The binder covers a surface formed by the edge of a β-sheet, the loops beside it and parts of nearby helices, with a mix of hydrophobic and charged side chains. The target is a CarD family transcriptional regulator from Alkalihalobacterium, possibly just one domain of it, and the binder is a 93-residue minibinder. However plausible they look, all structures and binding effects here are predictions, not measurements.

Target sequence: MFQVGDEVVYPPYGAGFVSAIEEKCIQGKQEKYYVINLILDDLSVSLPLHRLSHKNIRSVMNFKELSYVFSSLVPVHTNIKMYPLHQKQKFYEKILLEGDIQLIAKILQALVQKKRESGLNQSEREIYSKYYNMIVSEIMIIKKLILQDAENLLYELCENK

Starting binder: MEDYEPFNEGKNRRLLFARTEIDEDGDEVTLLIFEDLDIPGRATAIYYYRGVIITVNAPNINDLMRKLRRNKDLQEHFHPFDLEDIILRLRRQ

Backbone model:
């Protein structure tokens, strides 16, 4: 159960805050809703309180937890195929929806490295954008950083050998 | 015939577009686009699907449609809206 002001991650949308708990009457049914404002895309997501248990919404990590996720990643060099850049778009979308932060971070690290070494094709740029927004929005909240500074921290974390 | 006013939440907005489609599982998905009557040019889209409401605001309709294209990719292969057709309808008046 979250409270107003709680910092949350709502896959696949990214990190944000519970801005309100409001009663709404939709299709004749009166229910309480969480209202979650996402930090990056000026999106608001409202969902009934009972639907929370069926979603992969979680609290934002602390910095120690974030650092551990990236410090435990295997260095990415020429072994990009292991982090399924050859998979269908649907595969990457499923991972985002499930919100497995370690797997998301591994895939994003591989994409950061490929972007730097040879660039990304159109499909890879679309995947990169979604994974980037997921992690960067959470960093912005954890470290209270503007987007550019959070992006810089992401690159430093991905280079941690 | 459908009453979309509960989604407007009493705001001073004009409904520009409303459509409800049925997905493969038989669930309704609704897209509404509003034009703000107090803040010229401001537009809002509301998606409603399986009890979840997603609200997107933008300073104009063109920016709104760009945002919806991005969010369509994240949210669903299950939202069968043709955004290009919607753009054409909105341009006609």
């Amino acid at each position: 159960m979250f409270q107003v002001g709680d910092e949350v991650v709502y896959p696949p949308y990214g990190a944000g805050f519970v801005s309100a708990i409001e009663e709404k009457c939709i299709q004749g049914k009166q229910e309480k809703y969480y209202v979650i404002n996402l930090i990056l895309d000026d999106l608001s997501v409202s969902l009934p309180l009972h639907r929370l248990s069926h979603k992969n919404i979680r609290s934002v990590m602390n910095f120690k937890e974030l650092s551990y996720v990236f410090s435990s990643l295997v260095p990415v060099h020429t072994n990009i195929k292991m982090y399924p850049l050859h998979q269908k778009q649907k595969f990457y979308e499923k991972i985002l929806l499930e919100g497995d932060i370690q797997l998301i971070a591994k895939i994003l690290q591989a994409l950061v490295q490929k972007k730097r070494e040879s660039g990304l094709n159109q499909s890879e740029r679309e995947i990169y954008s979604k994974y980037y927004n997921m992690i960067v929005s959470e960093i912005m909240i954890i470290k209270k950083l503007i987007l550019q500074d959070a992006e810089n921290l992401l690159y430093e974390l991905c280079e941690n050998k | 015939m459908e009453d979309y006013e509960p989604f407007n939440e009493g705001k001073n907005r004009r409904l520009l577009f409303a459509r409800t489609e049925i997905d493969e599982d038989g669930d309704e998905v609704t897209l509404l686009i509003f034009e703000d009557l107090d803040i010229p040019g401001r537009a809002t889209a509301i998606y409603y699907y399986r009890g979840v409401i997603i609200t997107v605001n933008a300073p104009n309709i063109n920016d709104l449609m760009r945002k919806l294209r991005r969010n369509k990719d994240l949210q669903e292969h299950f939202h069968p809206f043709d955004l290009e057709d919607i753009i054409l309808r909105l341009r006609r008046q």

Changes are always in the binder, and each is made to the best design so far, initially the starting one.

What follows from Y48→D/R50→V/I54→V/V56→M, spread over strands 3 and 4 and the loop between them? Predicted affinity is lower. The binder's Y48 lies against target I26 and Q27, contacts that aspartate gives up. Valine at 54 still meets target V45 but no longer Y13, while positions 50 and 56 keep their partners. Lost hydrophobic contact is a likely cause, though no single change can be blamed.

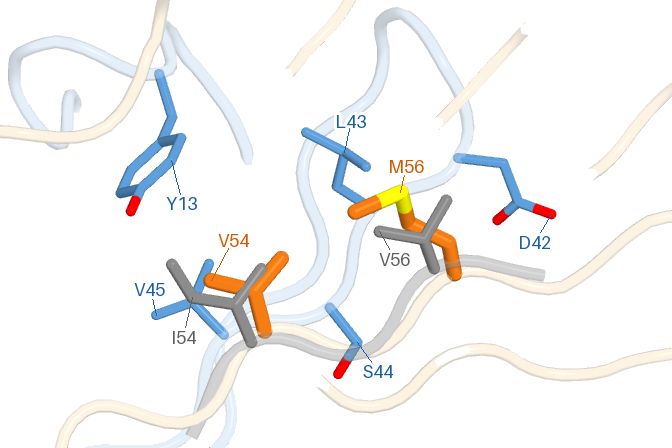
I54→V and V56→M near target Y13, L43 and V45, with old side chains gray, new ones orange and target residues blue. Only one of the repeated predictions is pictured each time, with dashes for its possible hydrogen bonds; the discussion ignores those that don't recur across predictions.

How does R70→H, in helix 1, fare? It is predicted to be tolerated, with no clear gain. Arginine forms a salt bridge with target D41, whereas the shorter, mostly neutral histidine finds no lasting partner. The bridge appears dispensable, and the starting design stays ahead of further changes.

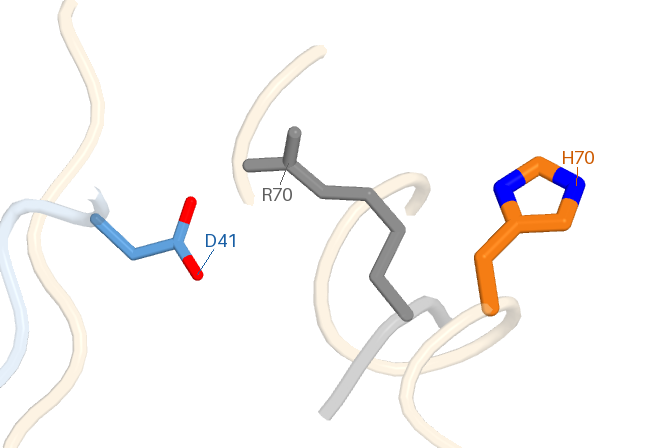
R70→H beside target D41.

What does F7→G do in the loop near the N-terminus? This design is predicted to bind worse. The phenylalanine ring rests on target I26, and glycine has no side chain to offer. The binder's Y4 moves in against I26, apparently without making up for the loss, and its Y48 parts from target Q27. Glycine may also loosen the loop.

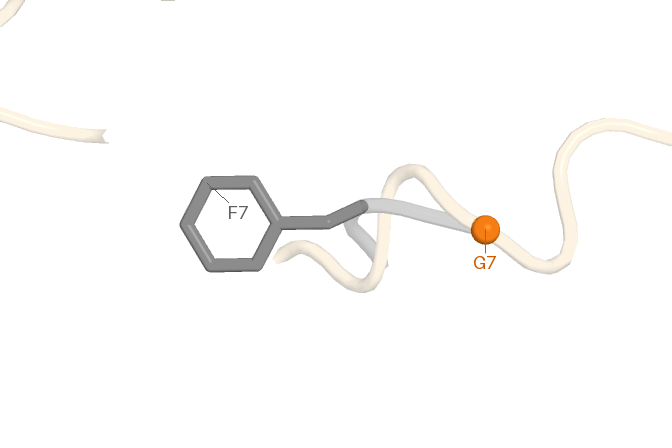
F7→G, with the old binder overlaid on the new pose and no target residue near enough to draw.

Does E9→D, in the same loop, make a difference? Predicted affinity is about the same. Either acid forms a salt bridge with target K24 while sitting near the like-charged target E22, so shortening the side chain leaves attraction and repulsion in place.

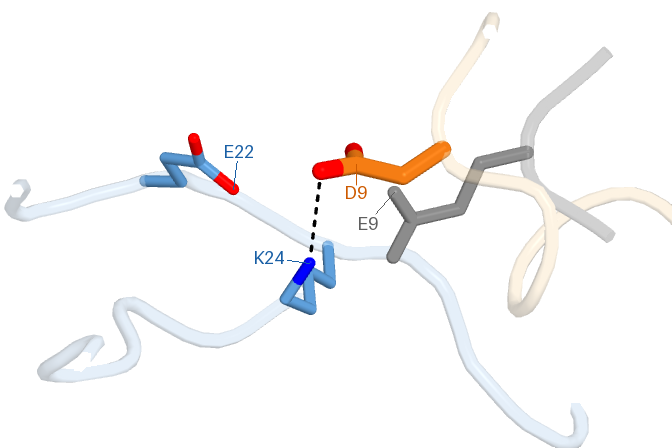
E9→D with target E22 and K24.

What is the effect of I53→S in strand 4? It is predicted to be severely damaging. Isoleucine nestles against target K24, I26 and S46, and its backbone hydrogen-bonds to that of S46. Small, polar serine keeps only the backbone bond. Strand pairing alone therefore seems insufficient without a hydrophobic side chain covering this patch.

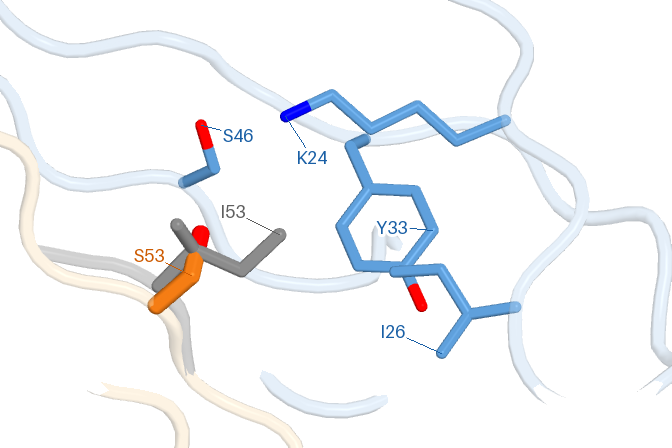
I53→S among target K24, I26, Y33 and S46.

How about I53→D/T55→S/V56→L in strand 4, together with K67→N in helix 1? The design is far less likely to bind, by the model. It cannot be placed reliably on the target, so its contacts are unknown. Beforehand, binder I53 and T55 pair with the backbone of target S46 and S44, V56 meets target L43, and K67 grazes target D41 and D42. A charge in the hydrophobic seat at 53 is a reasonable suspect, but it is not tested alone.

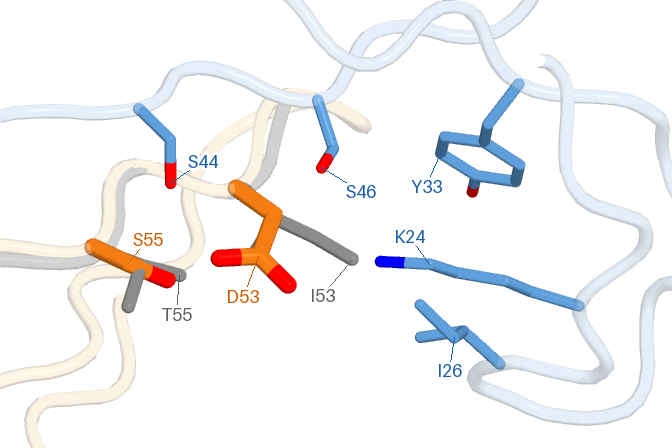
I53→D and T55→S near target I26, S44 and S46.

Where does E28→Y/G51→Q/V52→W/R70→K leave the design? It ranks about level with the best design so far. Binder positions 51 and 52 go from glancing contact to real engagement: glutamine hydrogen-bonds to target E31 and R51 and leans on P48, while tryptophan hydrogen-bonds to target Y10 and lies against Y13 and V45. However, lysine at 70 drops the bridge to target D41, and tyrosine at 28 finds no regular partner. Added contacts do not guarantee a predicted gain, and these changes are not kept.

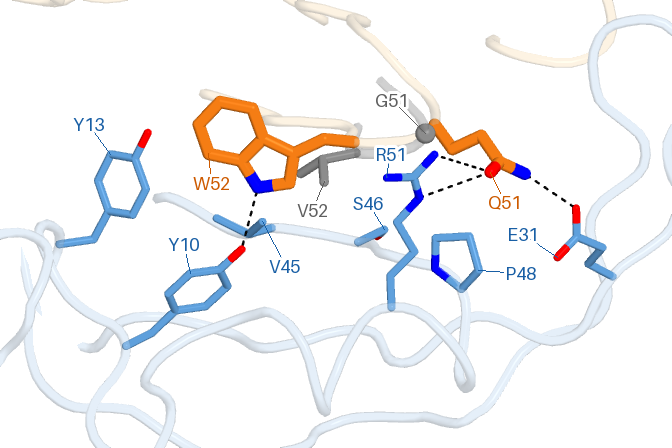
G51→Q and V52→W with target Y10, Y13, E31, V45, P48 and R51.

What comes of F7→R/I53→V/N57→R/R70→N? Predicted affinity is much lower, and no dependable bound arrangement emerges. The changes replace binder F7 and I53, which both cover target I26, along with N57 beside target D42 and the R70 bridge to target D41. Disturbing the I26 patch from two sides could explain this, although valine's own share is unknown.

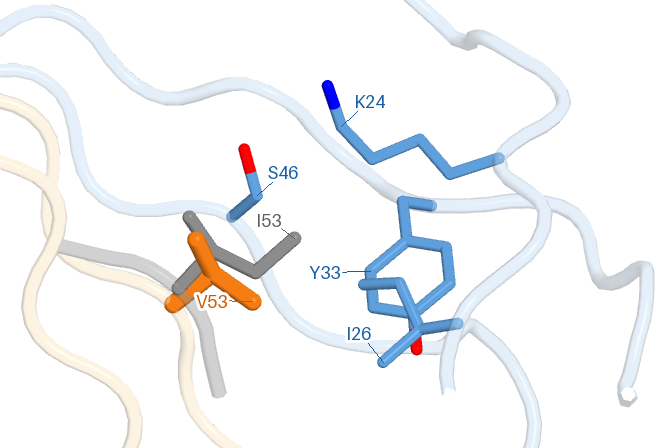
I53→V with target K24, I26, Y33 and S46.

Does L74→F, in the loop after helix 1, shift the prediction? It is predicted to be roughly neutral. Leucine rests against target K130; phenylalanine instead lies against target Y13 and makes a backbone hydrogen bond to it. The binder's I53 also loses touch with target K24. The loop seems to trade one contact for another.

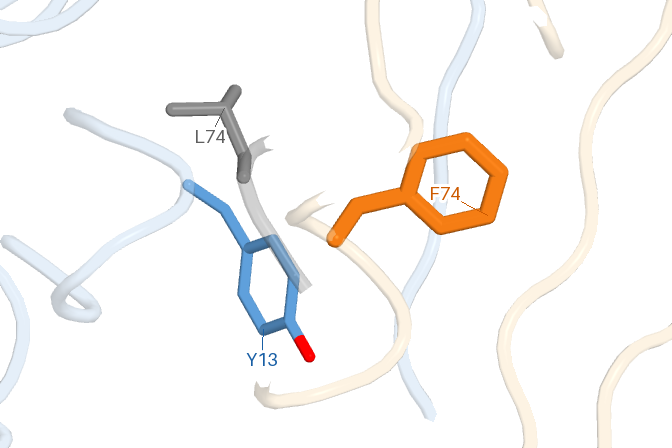
L74→F near target Y13, with the old binder overlaid on the new pose.

How does the combination E9→D/V52→I/I54→N/R89→E perform? It ranks worse. Isoleucine at 52 gains a hydrophobic contact with target L47, but polar asparagine at 54 only brushes target Y13 and V45, where isoleucine sits snugly. Aspartate at 9 loses the target K24 bridge this time, and position 89 has no stable contact in either form. Since E9→D is tolerated alone, position 54 is the likelier cause, though this is an inference.

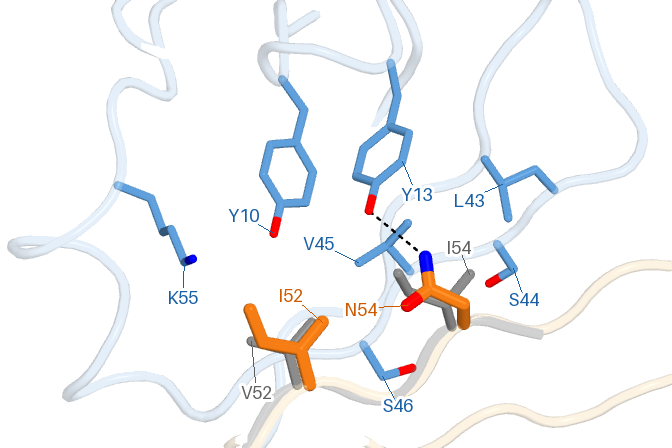
V52→I and I54→N near target Y10, Y13 and V45.

What happens with L74→Y? The change is predicted to be tolerated, leaving the best design so far in place. Tyrosine keeps leucine's contact with target K130 and extends to P12 and L96. As with phenylalanine, a larger ring fits without evident benefit, suggesting a permissive position.

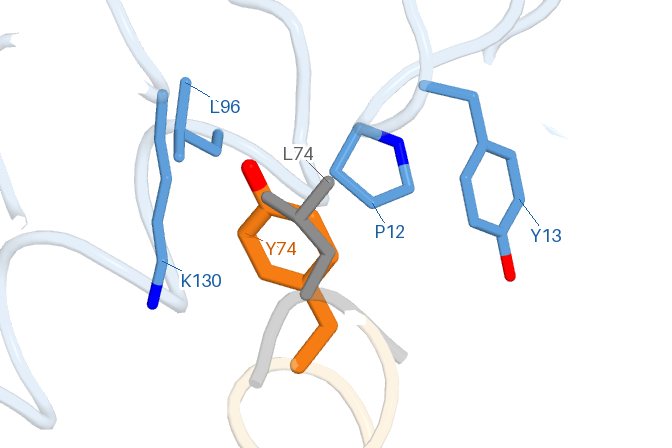
L74→Y with target P12, Y13, L96 and K130.

What does I54→Y do in strand 4? It is predicted to be advantageous, and this becomes the best design so far. Tyrosine meets the same target residues as isoleucine, Y13 and V45, and binder V52 now settles against target L47. A broad aromatic ring plausibly covers this patch more fully. That reading fits the poorer predictions for designs carrying the smaller valine or polar asparagine here.

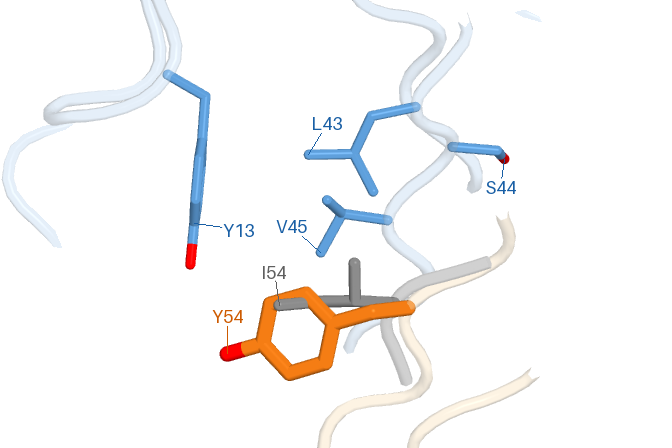
I54→Y with target Y13, L43, S44 and V45.

With Y54 in place, how does E9→G/K72→I/L74→N/Q75→E fare? The design is predicted to bind better, and all these changes are carried forward. Glutamate at 75 comes to rest against target K90, a favorable charge match that glutamine does not make. Asparagine at 74 lightly contacts target P12, Y13 and E93, where leucine now has no stable partner, and position 72 has none before or after. Glycine at 9 gives up both the target K24 bridge and the repulsion from E22.

Elsewhere, binder E28 hydrogen-bonds to target Q27 and binder N71 engages target D41 and L43, while the binder's Y48 loses target Q27 and its K67 loses a salt bridge to target D42. The credit cannot be assigned to any one change.

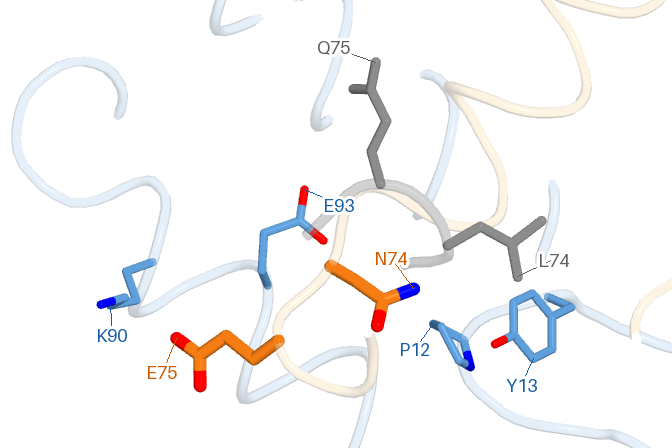
L74→N and Q75→E near target P12, Y13, K90 and E93, with the old binder overlaid on the new pose.

On this new background, what does R70→K bring? Predicted affinity hardly moves, and arginine stays. Lysine preserves the salt bridge to target D41 and a hydrogen bond to target S129, losing only the bond to the S129 backbone. Together with the histidine result, this suggests that arginine's particular contacts are not essential.

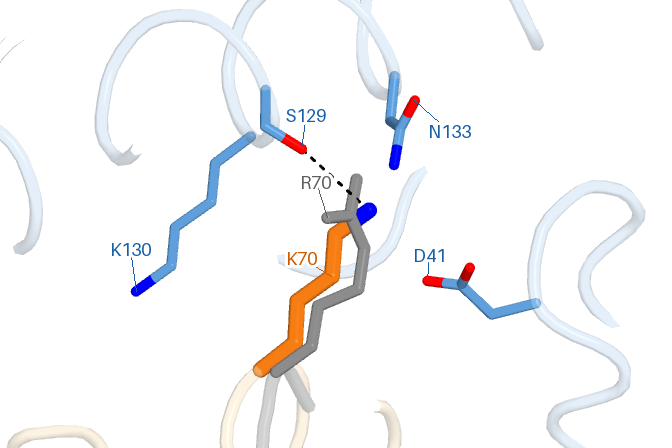
R70→K with target D41, S129, K130 and N133.

How does I53→S behave in the current design? It is predicted to bind far worse, as before. The backbone bond to target S46 survives, but the side-chain contacts with I26 and S46 vanish. Binder F7 and Y48 also come away from target I26, and binder E28 from target Q27, which suggests that I53 holds a whole cluster together.

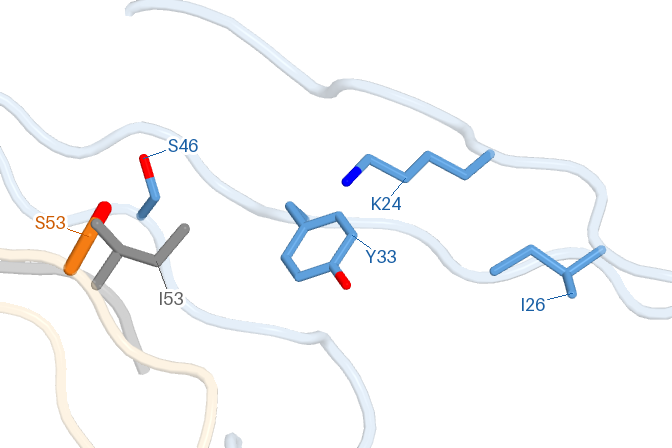
I53→S with target K24, I26, Y33 and S46.

What about R50→Y, in the loop before strand 4? This design is less likely to bind, by the model. Tyrosine retains the backbone hydrogen bond to target R51 and also lies against that residue, so local contacts do not explain the drop. The cost may arise farther away, where binder E28 loses target Q27 and binder N71 loses target D41 and L43.

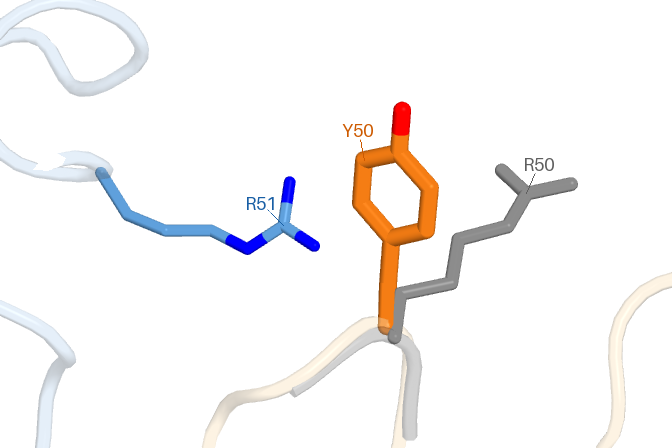
R50→Y beside target R51.

Does V56→I in strand 4 alter the picture? It ranks about the same and is not adopted. Valine only skims target D41, D42 and L43, while the longer isoleucine makes firmer hydrophobic contact with L43. Binder E75 meanwhile parts from target K90, which may offset that gain.

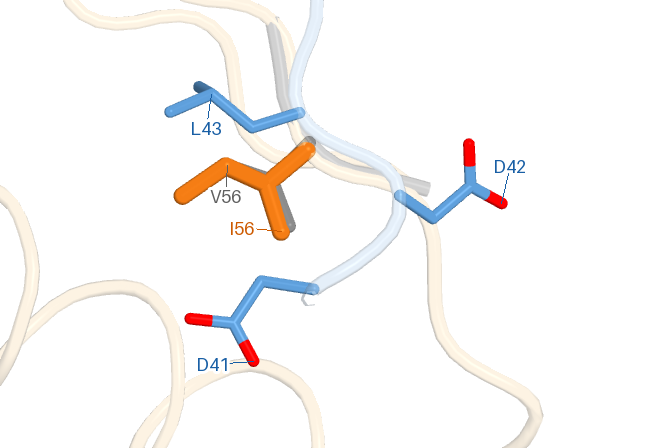
V56→I with target D41, D42 and L43.

The best design overall carries E9→G/I54→Y/K72→I/L74→N/Q75→E. It ranks better than the start, and its interface is predicted with confidence.

Its sequence: MEDYEPFNGGKNRRLLFARTEIDEDGDEVTLLIFEDLDIPGRATAIYYYRGVIYTVNAPNINDLMRKLRRNIDNEEHFHPFDLEDIILRLRRQ

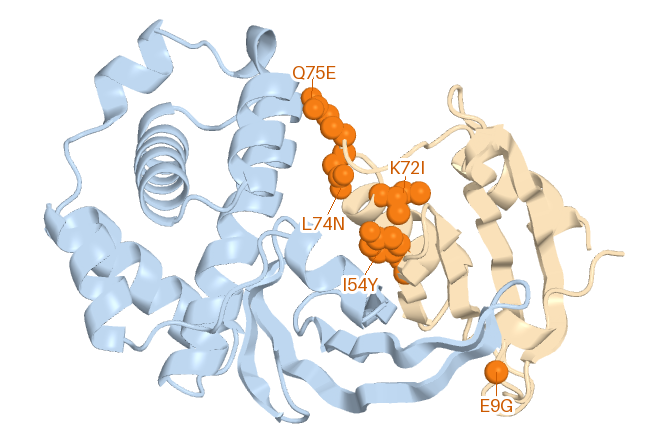
The whole final complex, with the target pale blue, the binder pale orange and side chains that differ from the start as orange spheres.

For this target, the predictions favor a binder strand that pairs its backbone, at positions 53, 55 and 57, with target S46, S44 and D42, and covers the hydrophobic patches alongside. Binder position 53 does best with isoleucine against target I26, supported by the aromatic rings of binder F7 and Y48. Position 54 favors tyrosine over isoleucine against target Y13 and V45, with binder V52 meeting target L47.

Around this core there is more freedom. Binder position 70 accepts arginine, lysine or histidine near target D41, position 56 takes valine or isoleucine, and position 74 accommodates several side chains. An acid at 9 appears optional, and glutamate at 75 near target K90 belongs to a favored combination. The predictions argue against serine at 53, glycine at 7 and tyrosine at 50 and, less directly, against other small or charged residues at 53 and small or polar ones at 54.